# Side-chain replacements in a minibinder against a virion structural protein

The target is a virion structural protein.

Target sequence: MALKRTKLLGIQNVTGINTVGILTVGVTQTAGGVGIASTTFLRGVILHNTGLATCTSSLYIYDDGESEGSGAAITTRRIARVDLNSNETFFFETPYPITMTNGSQLFVEVTAPAAGGTGIGSVVNVQVLGDTDIV

Starting minibinder sequence: SHKHGGYGFYRFKITNEDMKIIMARAEYLQENGMTEENMRMFREFIESNENEDAREMMYAMLRSMREMDEFMRRRR

In silico complex, binder last:
Amino acid sequence: MALKRTKLLGIQNVTGINTVGILTVGVTQTAGGVGIASTTFLRGVILHNTGLATCTSSLYIYDDGESEGSGAAITTRRIARVDLNSNETFFFETPYPITMTNGSQLFVEVTAPAAGGTGIGSVVNVQVLGDTDIV
Amino acid sequence: SHKHGGYGFYRFKITNEDMKIIMARAEYLQENGMTEENMRMFREFIESNENEDAREMMYAMLRSMREMDEFMRRRR
């Protein structure tokens, strides 16, 4: 039995007011087509607003079987919420890796800033730091 | 921009161009491993940037990736 580590997610983005599933911990297929469960250890999330509009961005971790965000996120699953101006970066770092088992999901939500403005024209680039344990 | 309940919330002002390069270099480390050579190259890359915020973020990212690598090794 060999421990195999793979990179976590590359760069993805959330354009405008939106909620995007960034990561779903899933069954990894082998060459023989047999699924192998995986566990993801989340260490950090980087959010960078490359757009011109200011927004508010939130992070959610859902367990297997919970609803994906569709406009009414489950607030008890929110782990971070930050305001992001243009060219502003937040690095959310956990004190200990968060274990995400099969079916767990990481969502990034972008909403209009409370102070005013629409948030339209924001583009939040997302990078995830961590590792996945396969087999 | 300090730890809050053990969690780190760091805020940086970094241009879009620098962020693209930083994220690509961090992705390289995640894909190719935290070898001594890759770490040295990444540190040299960090020190080449004149923006203090960019350097601070990259050092925090490097520390986090190193700690994650140690965590994964200990699980074996």

All structures and binding outcomes described here come from computation, and none has been measured.

## The third helix and the N-terminal loop

The first round replaces Met68, in the binder's third helix, with His, and predicted affinity decreases. Methionine lies against target Phe41, Arg43, Pro97, Gly130 and Asp131. Histidine hydrogen-bonds to Asp131 but loses Phe41 and Pro97, suggesting that a polar bond is poor compensation for nonpolar contact here. The starting design remains the current lead.

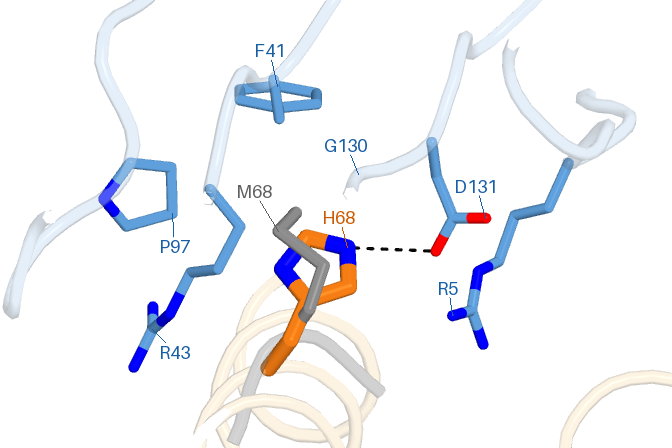
Met68 to His, with the old side chain in gray, the new in orange, and target residues including Phe41, Pro97 and Asp131 in blue. Dashes in these pictures mark polar contacts in a single prediction; only those that persist from model to model count as bonds in the text.

Changing the neighbouring Asp69 to Glu leaves predicted affinity about the same. The longer acid exchanges a salt bridge with target Arg5 for contact with target Leu3, apparently an even trade, and is not kept.

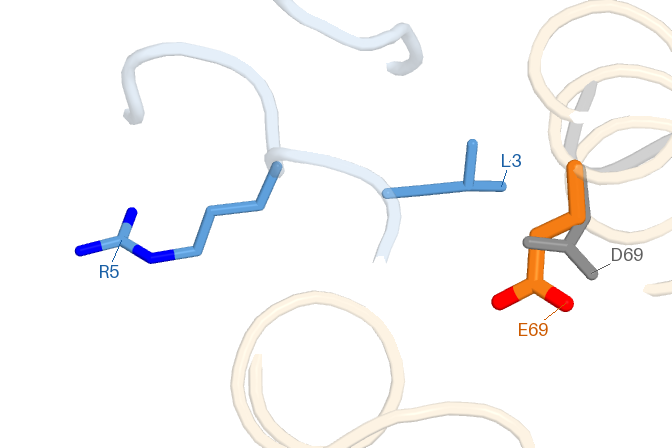
Asp69 to Glu, beside target Leu3 and Arg5.

In the binder's N-terminal loop, Gly6 to Val is expected to reduce affinity. Either residue only grazes target Pro95, but binder Tyr7 shifts from Pro95 to target Ile98, and binder Phe71 loses target Tyr96. Valine may restrict a backbone shape that glycine allows, and Gly6 stays.

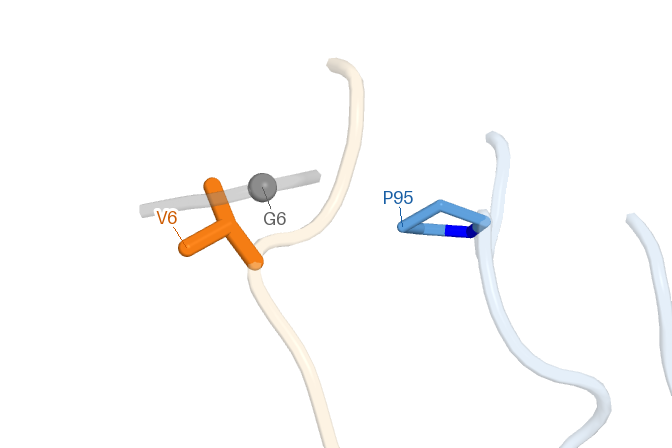
Gly6 to Val, near target Pro95.

## The first helix and the approach to the strand

Gln30 to Ala, in the binder's first helix, makes little difference to predicted affinity. Alanine still touches target Lys7, so that contact seems not to need a long side chain. Binder Glu27 loses its salt bridge to the same lysine without evident cost. The current lead keeps glutamine.

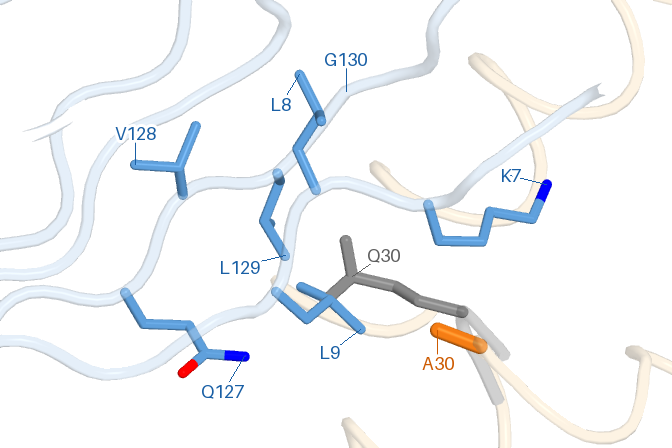
Gln30 to Ala, with target residues including Lys7, Leu129 and Gly130.

Predicted affinity increases with Arg11 to Lys, just before the binder's strand. Lysine preserves the salt bridge with target Glu88 and the hydrogen bond to the backbone of target Asp83, while adding contact with target Val82. The slimmer cation may fit this site better, although binder Glu31 and Asp69 lose their salt bridges elsewhere. This design becomes the current lead.

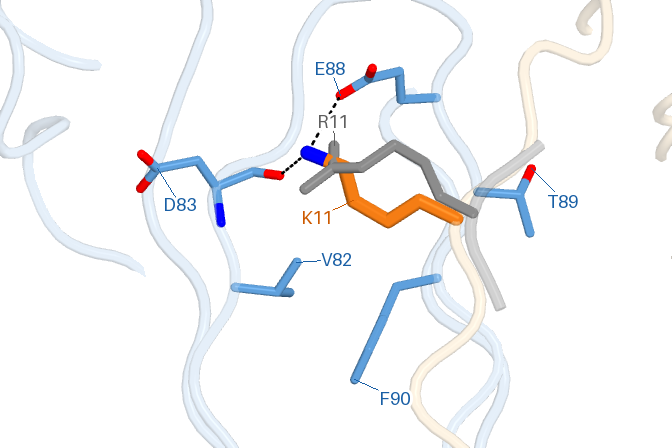
Arg11 to Lys, with target Val82, Asp83 and Glu88.

With Lys11 in place, Tyr7 to Gln lowers predicted affinity. The tyrosine in the binder's loop rests against target Phe92, Thr94 and Pro95, whereas glutamine only brushes the surface. Loss of the ring's broad contact is a plausible cause, and tyrosine is retained.

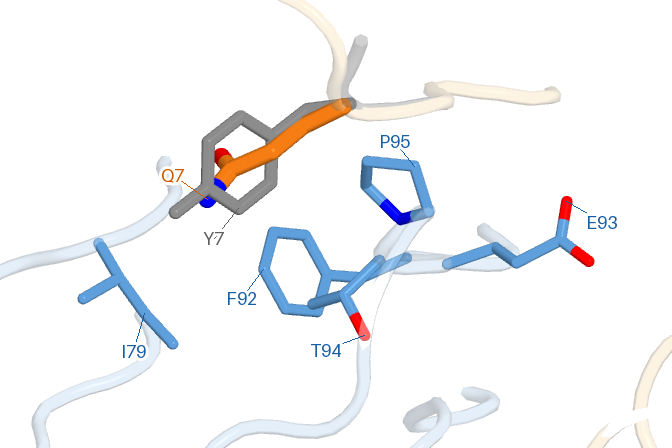
Tyr7 to Gln, with target Phe92, Thr94 and Pro95.

The next round changes Gly8 to Glu, which is expected to reduce affinity. Glycine forms a backbone hydrogen bond with target Glu93, while glutamate finds no lasting contact. Repulsion between the acids or reduced flexibility could displace the binder's loop, and the replacement is dropped.

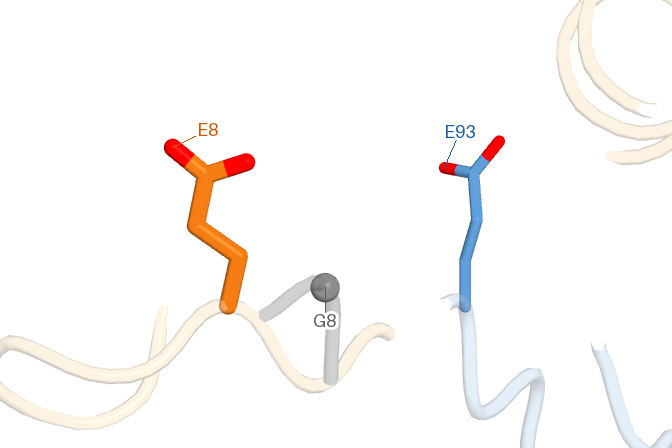
Gly8 to Glu, beside target Glu93.

Tyr10 to Ile, in the same loop, is expected to enhance affinity. Tyrosine pairs its backbone with target Phe91, lies against Phe91 and Glu93, and hydrogen-bonds to the latter. Isoleucine merely skims target Thr89 and Phe90, and binder Tyr7 also loses its packing. In exchange, binder Lys11 settles against target Glu88, binder Asn16 adds a hydrogen bond to target Asn87, and binder Gln30 reaches target Leu129. The local contacts do not explain the gain, which may reflect a wider adjustment of the interface. Ile10 joins Lys11 in the current lead.

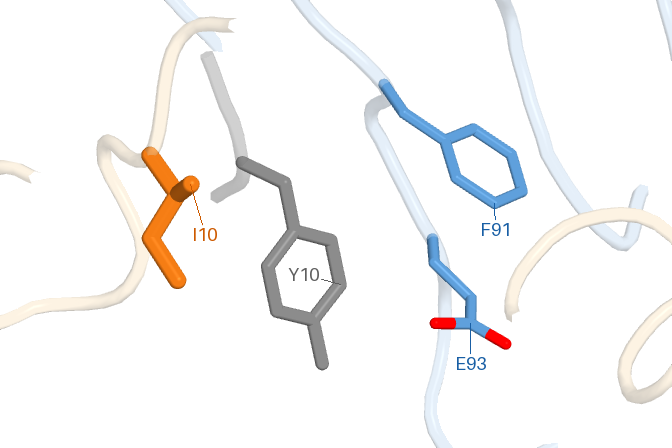
Tyr10 to Ile, with target Phe91 and Glu93.

## Helix faces over the target's strands

Predicted affinity holds steady with Met23 to Phe in the binder's first helix. The ring keeps methionine's contacts with target Ile11, Ile46, Asn125 and Gln127 and adds His48, while binder Asn16 gives up its new bond to target Asn87. The site appears to accept either hydrophobic residue, and methionine stays.

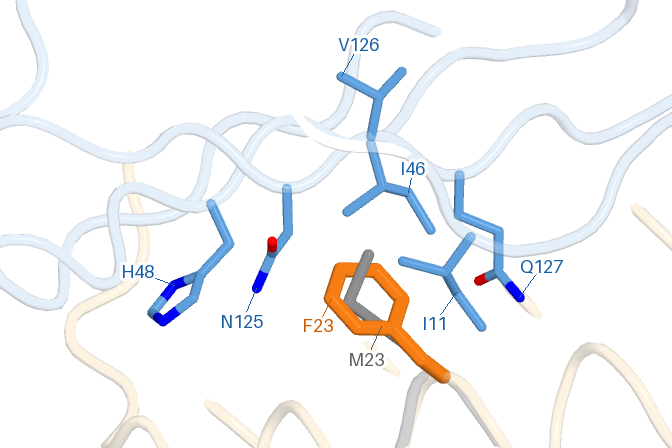
Met23 to Phe, among target Ile11, Ile46, His48, Asn125 and Gln127.

Ala60 to Ile, in the third helix, brings a large decrease in predicted affinity. Both residues touch target Phe91, but with isoleucine, binder Gln30 and Met61 lose target Leu129, and binder Met23 loses target Asn125. The branched side chain probably wedges the helices away from a surface that alanine lets them approach. It is not adopted.

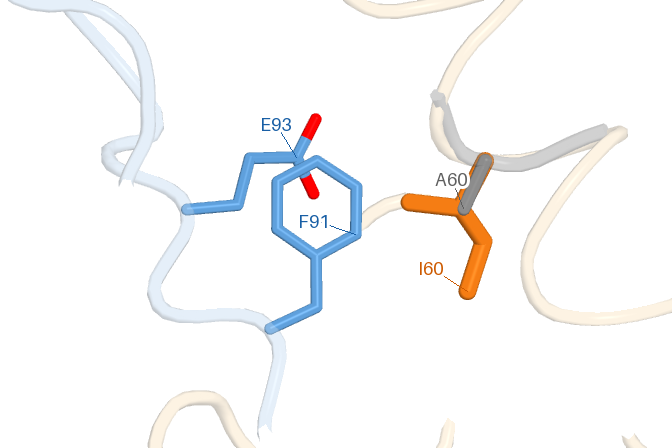
Ala60 to Ile, with target Phe91 and Glu93.

At the adjacent position, Met61 to Trp is expected to reduce affinity sharply. Methionine spans target Ile46, Phe91 and Leu129, whereas tryptophan retains only Phe91, and binder Gln30 loses its hold on target Leu129 and Gly130. A flexible chain seems to follow this hydrophobic patch in a way the rigid indole cannot. The current lead is unchanged.

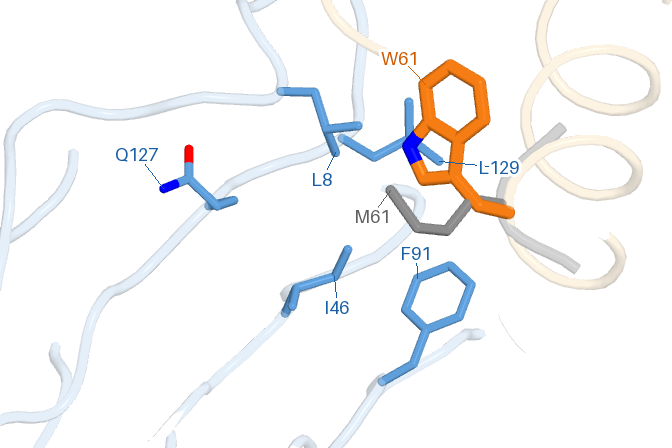
Met61 to Trp, with target Ile46, Phe91 and Leu129.

## Acidic residues of the first helix and the N-terminus

Shortening binder Glu31 to Asp has no clear effect on predicted affinity. Glutamate has no stable partner in the current lead, while aspartate touches target Lys7 and forms a salt bridge with it. Competition from water may leave such a pair little net value, and the replacement is not carried forward.

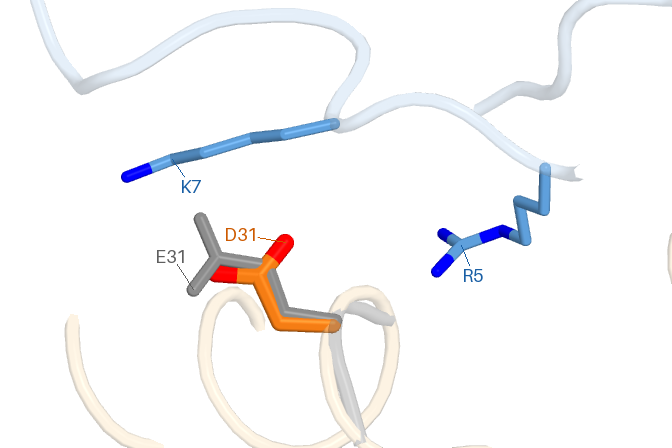
Glu31 to Asp, near target Arg5 and Lys7.

With Glu27 to Gln, predicted affinity is essentially unchanged. The acid makes only glancing contact with target Gly10, Ile11 and Gln127. The amide hydrogen-bonds to the backbone of target Leu9, but this brings no evident benefit, so the binder keeps Glu27.

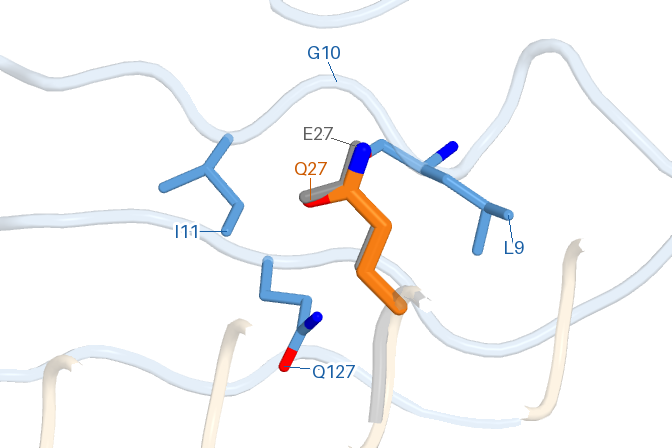
Glu27 to Gln, with target Leu9, Gly10, Ile11 and Gln127.

Near the binder's N-terminus, His2 to Tyr leaves predicted affinity much as it was. Neither residue engages the target consistently, which fits the neutral result, and histidine remains.

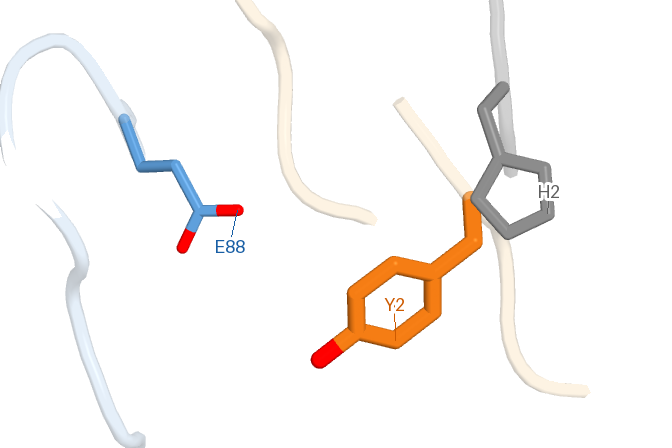
His2 to Tyr, shown with target Glu88.

## The strand and the adjoining helix

Predicted affinity decreases steeply with Ile14 to Leu in the binder's strand. Leucine maintains the backbone pairing with target Asn87 and adds contact with target Thr89, and binder Tyr7 regains its earlier packing. However, binder Asn16 loses hydrogen bonds to target Asn87 and the backbone of target Thr50. Isoleucine's β-branched shape favors strand geometry and may help position Asn16. The current lead keeps Ile14.

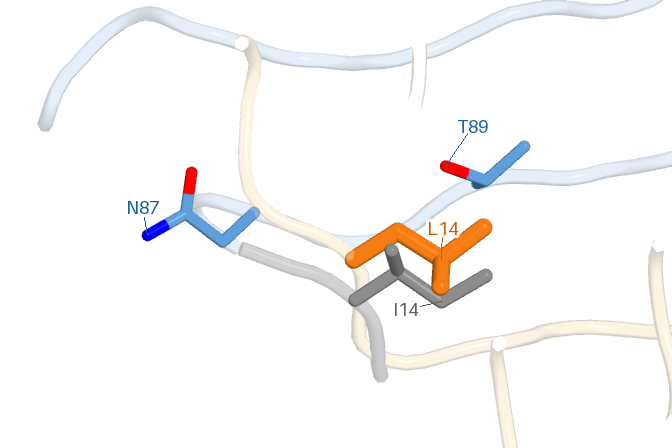
Ile14 to Leu, with target Asn87 and Thr89.

Ala26 to Ile, in the first helix, is expected to reduce affinity. Isoleucine presses against target Gln127, which alanine hardly reaches, but binder Gln30 loses contact with target Leu129 and its bond to the backbone of target Gly130. The added bulk may hold the next helical turn away, and alanine is retained.

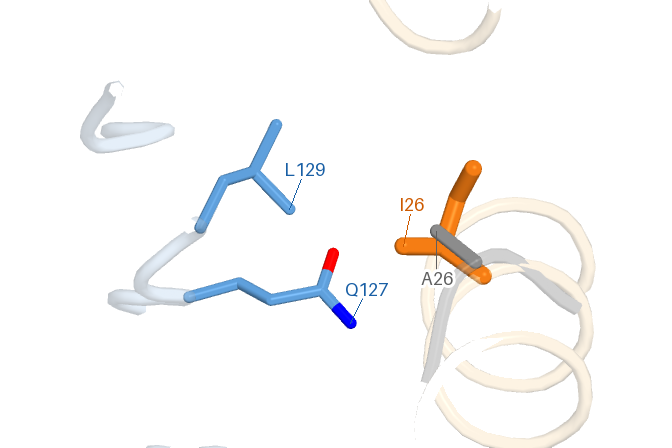
Ala26 to Ile, with target Gln127 and Leu129.

## The interface as a whole

The best design carries Tyr10 to Ile and Arg11 to Lys, and its predicted affinity is far higher than that of the starting design.

Final sequence: SHKHGGYGFIKFKITNEDMKIIMARAEYLQENGMTEENMRMFREFIESNENEDAREMMYAMLRSMREMDEFMRRRR

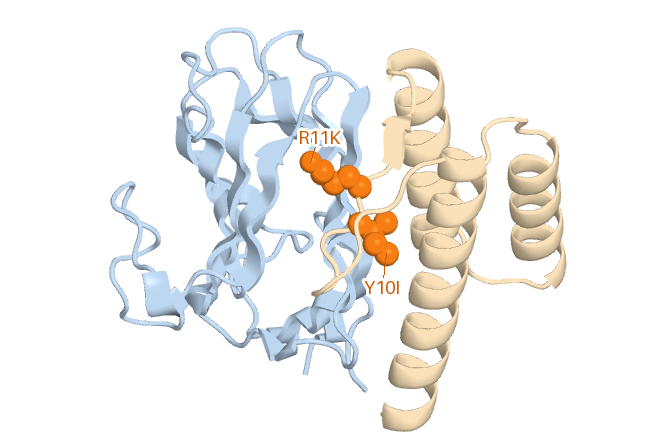
The final complex, with the target in pale blue, the binder in pale orange, and the side chains of Ile10 and Lys11 as orange spheres.

The predictions favor a binder that pairs a short strand with the target and lays helices closely across its hydrophobic surface. Binder Phe12 and Ile14 pair with target Thr89 and Asn87, while binder Asn16 hydrogen-bonds to target His48, Thr50 and Asn87. In and beside this strand, the preferred residues are isoleucine at positions 10 and 14 and lysine at position 11, facing target Val82 and Glu88.

On the helices, the models favor flexible, nonpolar methionine at position 61, over target Ile46, Phe91 and Leu129, and at position 68, against target Phe41 and Pro97. Position 23 accepts methionine or phenylalanine, while positions 26 and 60 fare better with small alanine than with isoleucine.

The predictions argue most strongly against extra bulk at binder positions 60 and 61 and leucine at 14. They also disfavor histidine at 68 and, in the loop as tested before Ile10 was introduced, valine at 6, glutamine at 7 and glutamate at 8. Adding peripheral salt bridges or hydrogen bonds does little for predicted affinity, which appears to depend more on preserving the close fit of the strand and helices.